# Designing a minibinder against acylphosphatase

The surface we are looking at is a helix on an Erwiniaceae acylphosphatase, together with the loop that follows it and the start of a strand. The helix mixes charged and aromatic side chains, and the loop is rich in glycine and proline.

Here is the target: MEKIAQKIRVTGRVQGVFFRDSTRQQAETQRLTGYAANLNDGSVEILLQGEPEAVEKVLFWIKAGGPPAARVDSVTCVSCALQETGGFTVR

And here is the starting minibinder, three helices in 94 residues: MRERDRRKFEGLIEEYKRALKEKEEVLRELEKNPNTPEDRELIRILRNFVSFARELIEKLEKAVAEGDSSRARLYSELFEYPLERMEERVREVQ

This is the structural model for those sequences.
């Protein structure tokens, strides 16, 4: 079974609205690894790693607006190499 | 893919395309003359939904054409929540 990794950048009102923790909960439910991190410019960077269908499910949840309090203005994603992580972390 | 499943997904695609077309028309009218800050927020909400829905419908169409029942089911299940959420956000701007 081949795993994939996607690095995702989310802009909007996405910090201070539980975006990172909600993404962790979605990712853990789907058995994904990676991280969710606040960036200095107000965006959130997310790494999703795992089964392609599981990555797509969480990615589309992000594109659909994420947690209720968030406002997602843009989502960009690129394929990347798998990274060693210990699970899914909030940074 | 079973023929009955293919017909079901094709029906859902048509339903989703109608919903998308309706929102695209509303968005187009708002973009002609956005008069208020509320109009600009509605445009943002609708643009996000339109972009998402176009991508989702395209993936669903591809899954059906390839006979990929698993992906077709996945994409069809992902449509309804974002539509409901988008409509709720529109009401909140009112």
């Amino acid at each position: 079974m081949e795993k994939i990794a996607q690095k995702i950048r989310v802009t909007g009102r996405v910090q201070g609205v539980f975006f990172r923790d909600s993404t962790r909960q979605q990712a853990e439910t789907q058995r994904l690894t990676g991280y969710a991190a606040n960036l200095n410019d107000g965006s959130v960077e997310i790494l999703l790693q795992g089964e392609p269908e599981a990555v797509e499910k969480v990615l589309f949840w992000i594109k659909a607006g994420g947690p209720p309090a968030a406002r997602v203005d843009s989502v960009t994603c690129v394929s990347c190499a798998l990274q060693e992580t210990g699970g899914f972390t909030v940074r | 893919m079973r023929e009955r499943d293919r017909r079901k997904f094709e029906g859902l695609i048509e339903e989703y395309k109608r919903a998308l077309k309706e929102k695209e028309e509303v968005l187009r009218e708002l973009e002609k003359n956005p008069n208020t800050p509320e109009d600009r927020e509605l445009i943002r909400i609708l643009r996000n939904f339109v972009s998402f829905a176009r991508e989702l419908i395209e993936k669903l169409e591809k899954a059906v054409a390839e006979g990929d029942s698993s992906r077709a089911r996945l994409y069809s299940e992902l449509f309804e929540y974002p539509l409901e959420r988008m409509e709720e956000r529109v009401r909140e701007v009112q």

Every structure and binding effect you will meet was predicted by a model, and none was measured.

At the start, the binder's Phe52, Leu56 and Leu78 lay against the target's Phe60, its Tyr75 hydrogen-bonded to the target's Glu56, and its Arg85 and Arg89 reached the loop. All changes were to the binder, and each variant was built on the best design so far, which I'll call the baseline.

## Glu55Phe, Arg85Leu and Arg89Met

Per the model, binding after Glu55Phe, Arg85Leu and Arg89Met moved downward from the baseline. Glu55 had formed a salt bridge with the target's Lys63, and both arginines had hydrogen-bonded to the loop's backbone. Nonpolar replacements can do neither, which may explain why the variant could not be placed reliably.

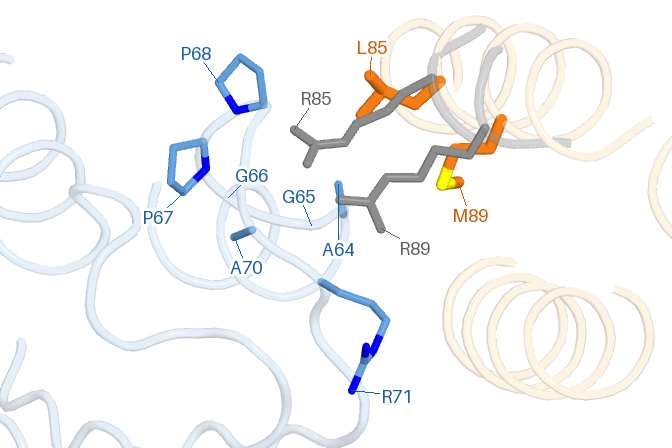
Arg85Leu and Arg89Met are overlaid on the earlier pose near target Gly65, Pro67 and Ala70, with old side chains gray, new ones orange and target residues blue. Only one of the repeated predictions is pictured each time, with dashes for its possible hydrogen bonds; some don't hold up in repeat predictions, and the text doesn't count them.

## Arg2Lys, Leu30Val and Phe52Asn

With Arg2Lys, Leu30Val and Phe52Asn in place, predicted binding rose sharply, and this became the baseline. Phe52 had rested on the target's Phe60, Lys63 and Ala64. Asn52 still touched Lys63 and now hydrogen-bonded to its backbone, as did the binder's Asn48, although the binder's Lys59 lost a salt bridge and its Pro82 lost packing. Positions 2 and 30 made no lasting target contact, so Asn52 is the likeliest contributor, but it was not tested alone.

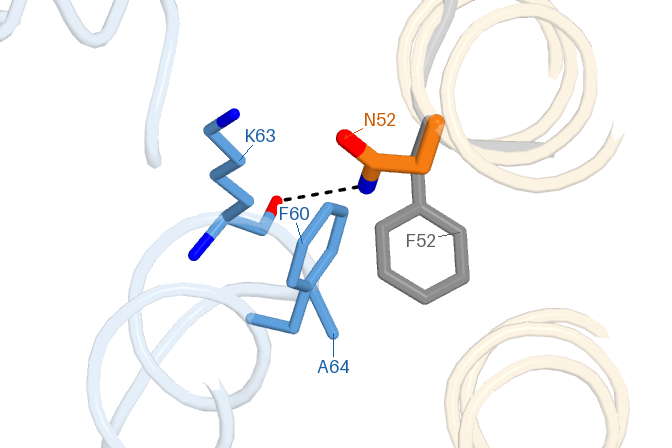
Phe52Asn is shown with target Phe60, Lys63 and Ala64.

## Leu74Lys and Tyr75Arg

Leu74Lys and Tyr75Arg probably impaired binding severely, according to the model, which found no dependable pose. Leu74 had nestled among the target's Glu53, Glu56 and Lys57, and Tyr75 had hydrogen-bonded to Glu56. Nearby glutamates might seem to invite positive charges, but apparently that attraction could not replace the original fit.

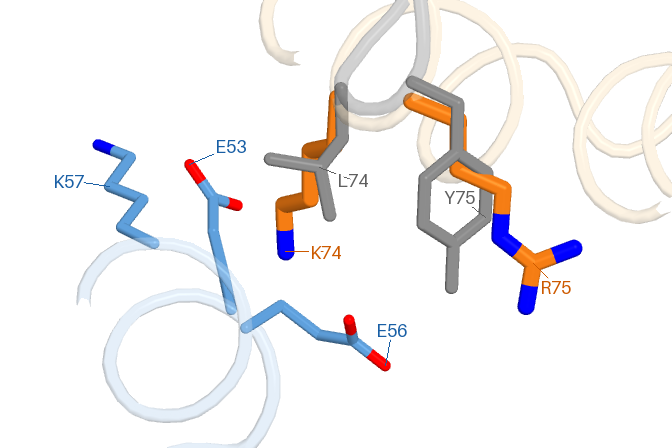
Leu74Lys and Tyr75Arg are overlaid on the earlier pose beside target Glu53, Glu56 and Lys57.

## Glu41Tyr and Arg89Ser

With Glu41Tyr and Arg89Ser installed, the design was predicted to be a far inferior binder. Position 41 had no stable contact before or after. Arg89 had hydrogen-bonded to the backbone of the target's Ala64, Gly65 and Pro67, and serine, presumably too short, kept none of this. A restored salt bridge from the binder's Lys59 to the target's Glu56 did not compensate.

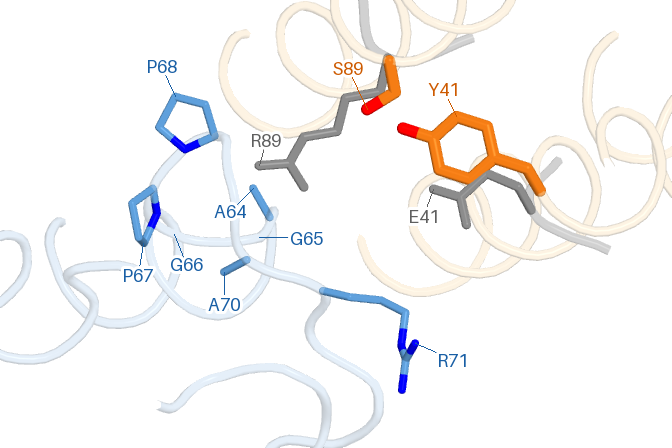
Arg89Ser and Glu41Tyr appear with target residues including Ala64, Gly65, Pro67 and Arg71.

## Asn52Ser and Val64Leu

After Asn52Ser and Val64Leu, modelled binding dropped below the baseline. Serine kept the hydrogen bond to the backbone of the target's Lys63 but lost asparagine's packing against that residue. The hydrogen bond alone may not have been enough, though Leu64, which did not engage the target, could also have mattered.

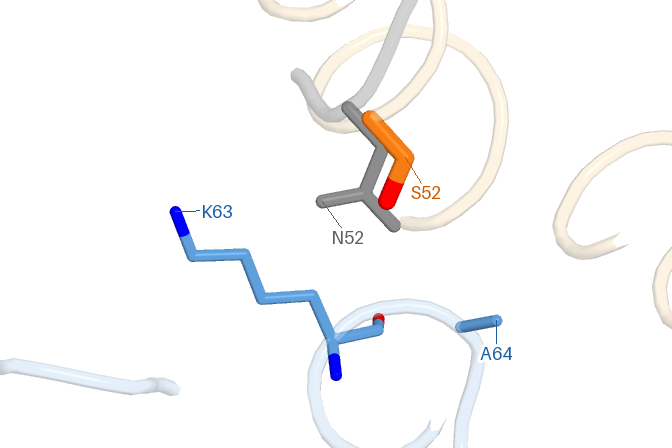
Asn52Ser is shown beside target Lys63 and Ala64.

## Val26Glu and Glu38Lys

With Val26Glu and Glu38Lys in place, computed binding rose, and both were carried forward. Neither position touched the target consistently, before or after. Elsewhere, the binder's Arg85 settled against the target's Gly65, while its Arg89 lost hydrogen bonds to Gly65 and Pro67. These contacts do not explain the gain.

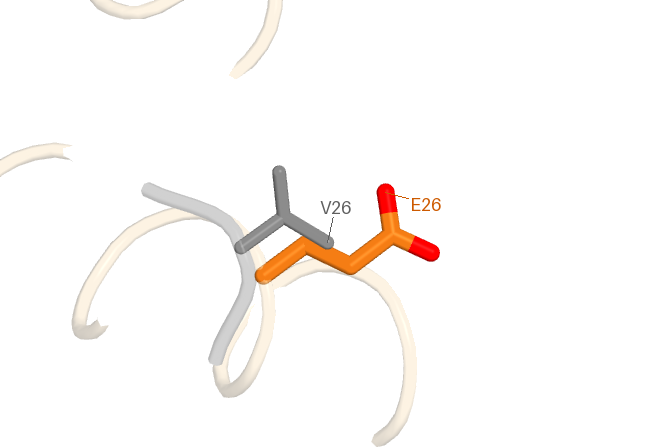
Val26Glu is shown with no target residue near enough to draw.

## Glu55Phe and Leu74Arg

Glu55Phe and Leu74Arg were predicted to impair binding greatly, and the variant's position was uncertain. Phenylalanine could not keep Glu55's salt bridge to the target's Lys63, and arginine put a positive charge where Leu74 had lain against the target's Lys57. Either could have been costly.

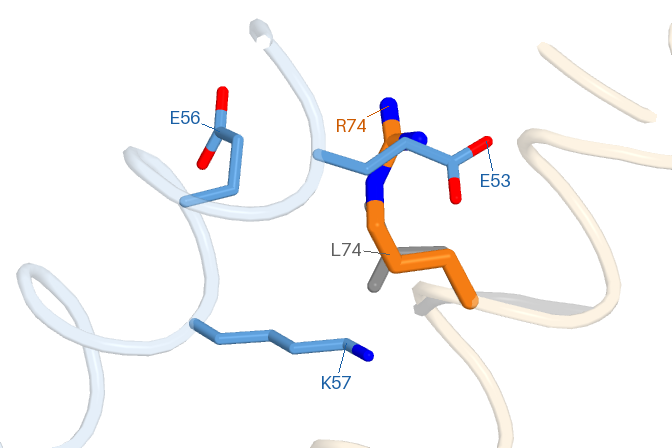
Leu74Arg is overlaid on the earlier pose near target Glu53, Glu56 and Lys57.

## Leu56Trp and Arg85Met

With Leu56Trp and Arg85Met installed, the model expected a much poorer binder and could not place it with confidence. Leu56 had contacted the target's Phe60, where tryptophan may have been too bulky. Methionine, meanwhile, lacks the donors with which Arg85 had hydrogen-bonded to the backbone of the target's Gly65, Gly66 and Pro67.

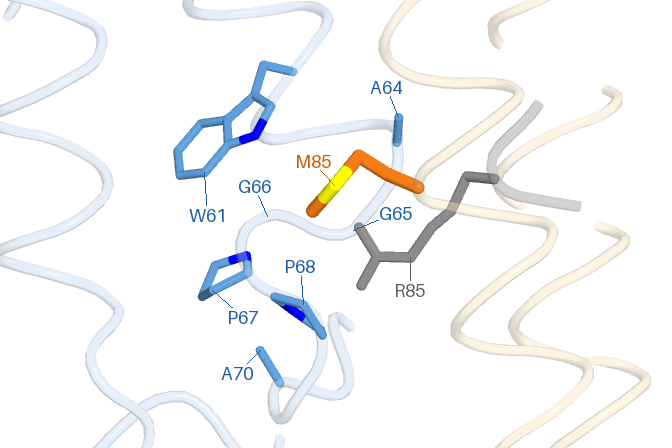
Arg85Met appears with target Ala64, Gly65, Gly66 and Pro67.

## Asn52Gln, Tyr75Asn and Arg85Leu

Per the model, binding after Asn52Gln, Tyr75Asn and Arg85Leu moved steeply downward, leaving no trustworthy pose. The original residues had hydrogen-bonded to the target's Lys63, Glu56 and loop, respectively. Lengthening the first, shortening the second and making the third nonpolar plausibly disturbed bonds across the whole site.

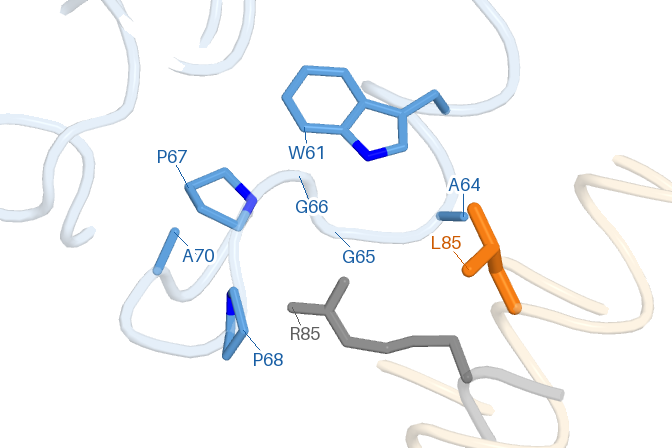
Arg85Leu is shown near target Trp61, Ala64, Gly65 and Gly66.

## Leu56Val and Arg85Ala

With Leu56Val and Arg85Ala in place, predicted binding fell heavily, and no clear arrangement emerged. Here both side chains shrank. Valine may have fallen short of the target's Phe60, and alanine could not supply arginine's hydrogen bonds to the loop.

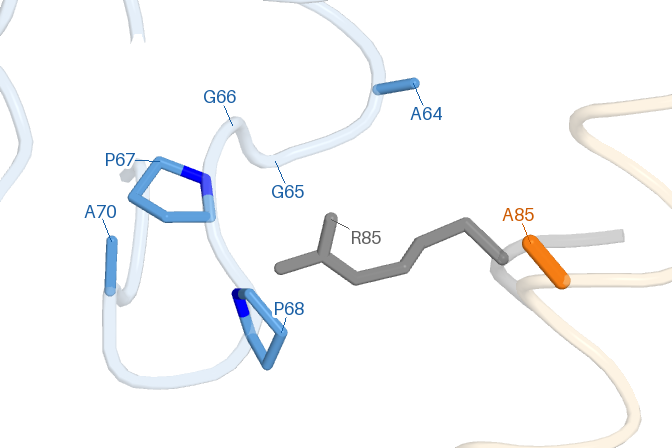
Arg85Ala appears beside target Gly65, Gly66 and Pro67.

## Asn52Glu and Lys59Tyr

Asn52Glu and Lys59Tyr probably weakened binding a great deal, by the model's estimate, and the pose was unresolved. Asn52 had bonded to the backbone of the target's Lys63, and glutamate cannot donate a hydrogen bond to a carbonyl. Tyrosine may also have crowded the target's Phe60, where Lys59 had rested.

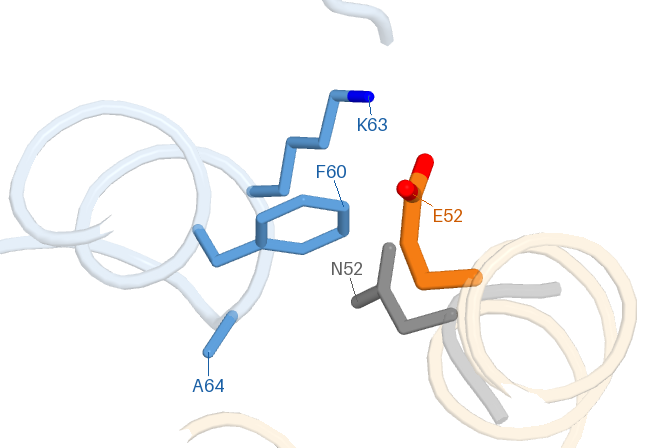
Asn52Glu is overlaid on the earlier pose with target Phe60, Lys63 and Ala64.

## Arg44Val, Asn48Tyr and Leu56Phe

With Arg44Val, Asn48Tyr and Leu56Phe installed, the binder was computed to be far inferior, without a reliable placement. Removing Arg44 might have eased repulsion from the target's Arg71. But the variant also replaced Asn48, which had bonded to the backbone of the target's Lys63, and enlarged the residue facing its Phe60. We cannot separate these effects.

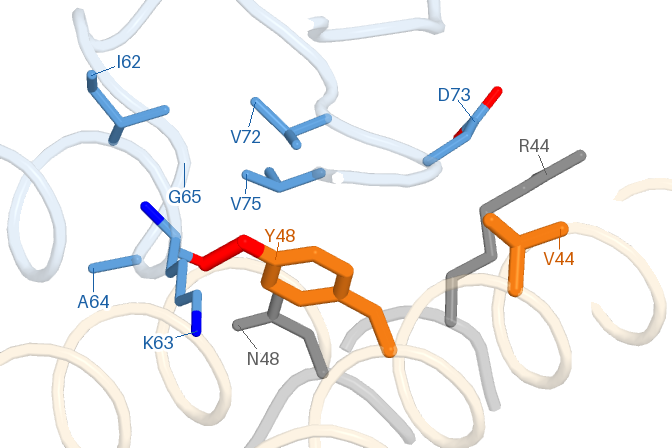
Asn48Tyr and Arg44Val are shown with target Lys63, Ala64, Val72 and Asp73.

## Leu74Val, Leu78Pro and Tyr81Phe

After Leu74Val, Leu78Pro and Tyr81Phe, modelled binding sank far below the baseline, and the complex was poorly defined. The original residues had lined the target's helix from Glu53 to Trp61. Proline tends to break helices, making it my first suspect, though the other changes may have contributed.

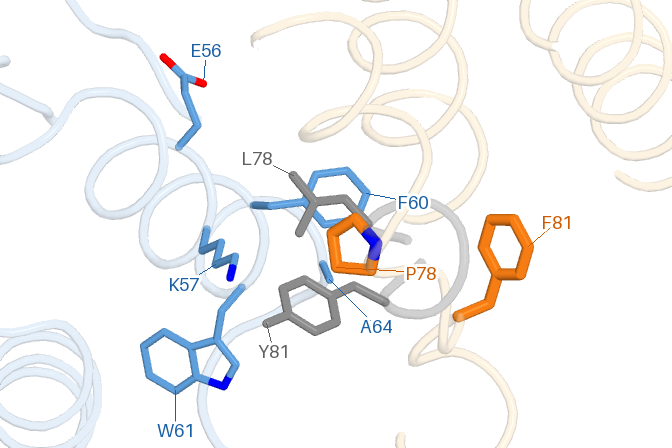
Leu78Pro and Tyr81Phe appear with target Lys57, Phe60 and Trp61.

## Tyr81Met and Arg89Phe

With Tyr81Met and Arg89Phe in place, expected binding fell sharply, with no convincing pose. Tyr81 had leaned on the target's Phe60 and Trp61, and in this baseline Arg89 had bonded to the backbone of the target's Pro68 and Ala70. Losing an aromatic ring at one site and hydrogen-bond donors at the other could account for the result.

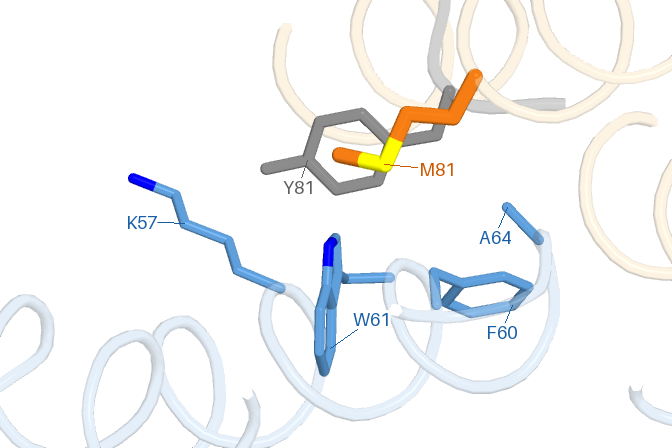
Tyr81Met is shown beside target Lys57, Phe60, Trp61 and Ala64.

## Ala19Glu and Pro82Gln

Ala19Glu and Pro82Gln probably improved binding, as the model judged it, and the variant became the baseline. Pro82 had only grazed the target's Ala64, whereas glutamine packed against it and hydrogen-bonded to the backbone of the target's Phe60. Removing proline may also have steadied the helix. Position 19 made no regular contact, but its contribution was not isolated.

Nearby, the binder's Arg44 and Arg71 gained salt bridges to the target's Asp73 and Glu56, respectively. Its Tyr81 shifted from the target's Phe60 to Ala64, and its Lys59 and Leu78 gave up some packing.

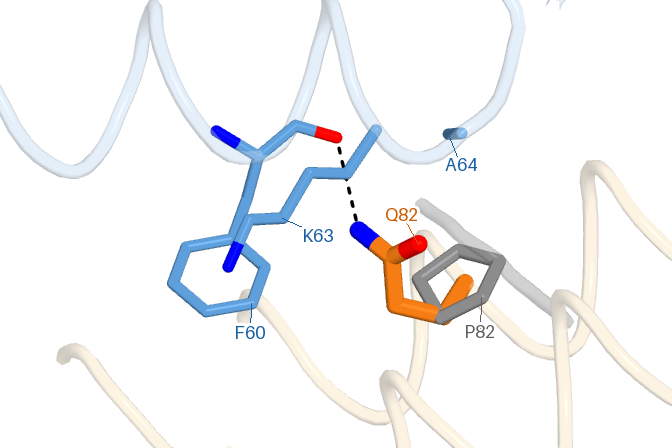
Pro82Gln appears with target Phe60, Lys63 and Ala64.

## Arg18Glu and Val90Ala

With Arg18Glu and Val90Ala installed, the design was predicted to be a roughly equivalent binder, so the baseline stayed. Neither position engaged the target in either form. The binder's Arg89 gained a hydrogen bond to the backbone of the target's Pro67, without evident benefit.

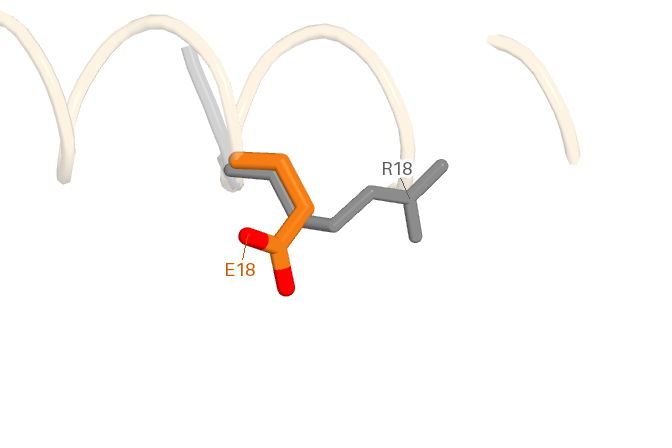
Arg18Glu is shown with no target residue within drawing distance.

## Arg44Met and Leu78Lys

Per the model, binding after Arg44Met and Leu78Lys moved far downward, and the pose became uncertain. Methionine could not preserve Arg44's salt bridge with the target's Asp73. Lysine brought a charge to where Leu78 had covered the target's Phe60, probably an unfavorable setting for it.

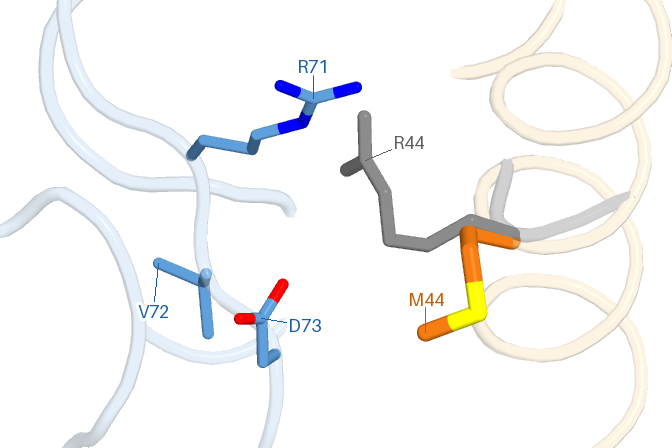
Arg44Met is overlaid on the earlier pose near target Arg71, Val72 and Asp73.

## Glu55Asn and Gln82Met

With Glu55Asn and Gln82Met in place, computed binding fell. Asn55 lost the salt bridge to the target's Lys63 and hardly reached its Phe60. Met82 lay against the target's Phe60 and Ala64 but lacked glutamine's hydrogen bond. The binder's Asn52, Lys59 and Arg71 lost polar contacts too, suggesting that packing could not substitute for this network.

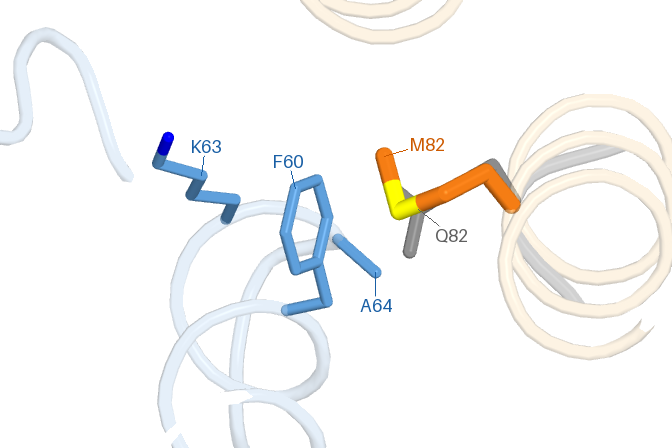
Gln82Met is shown with target Phe60, Lys63 and Ala64.

## What this target wants from a binder

The best design carried Arg2Lys, Ala19Glu, Val26Glu, Leu30Val, Glu38Lys, Phe52Asn and Pro82Gln. Its predicted binding was far better than at the start, and its interface was modelled with confidence.

Here is its sequence: MKERDRRKFEGLIEEYKRELKEKEEELREVEKNPNTPKDRELIRILRNFVSNARELIEKLEKAVAEGDSSRARLYSELFEYQLERMEERVREVQ

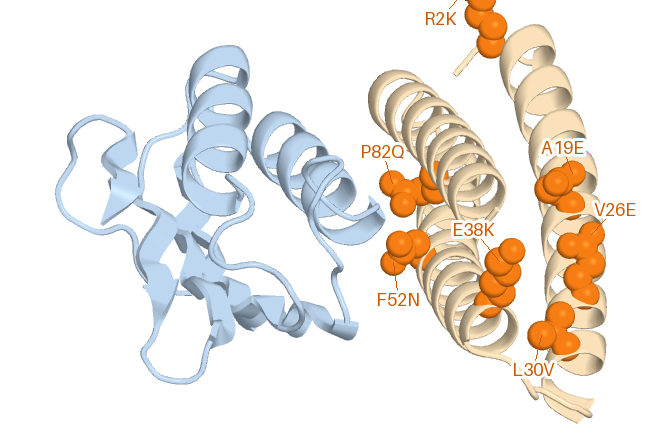
The whole final complex is shown with the target pale blue, the binder pale orange and the side chains that differ from the start as orange spheres.

So what should you take away? Because the changes came in groups, the lessons for single positions are inferences. Along the target's helix, the predictions favored binder leucines at 56 and 78 against Phe60, another at 74 against Glu53 and Lys57, and tyrosine at 81 beside Trp61.

Around that patch, they favored polar side chains that could reach the target's backbone: asparagines at binder positions 48 and 52 for Lys63, glutamine at 82 for Phe60, and arginines at 85 and 89 for the stretch from Ala64 into the loop. The target's charged groups had partners as well, with the binder's Glu55 meeting Lys63, its Lys59, Arg71 and Tyr75 meeting Glu56, and its Glu41 and Arg44 meeting the target's Arg71 and Asp73.

The predictions went against variants that put charges at binder positions 74 or 78, proline at 78, or larger or smaller residues at 56. They also disfavored those that replaced Asn52 or Glu55, or traded the arginines at the loop for short or nonpolar side chains. What they favored overall was a compact nonpolar center ringed by hydrogen-bond donors and complementary charges.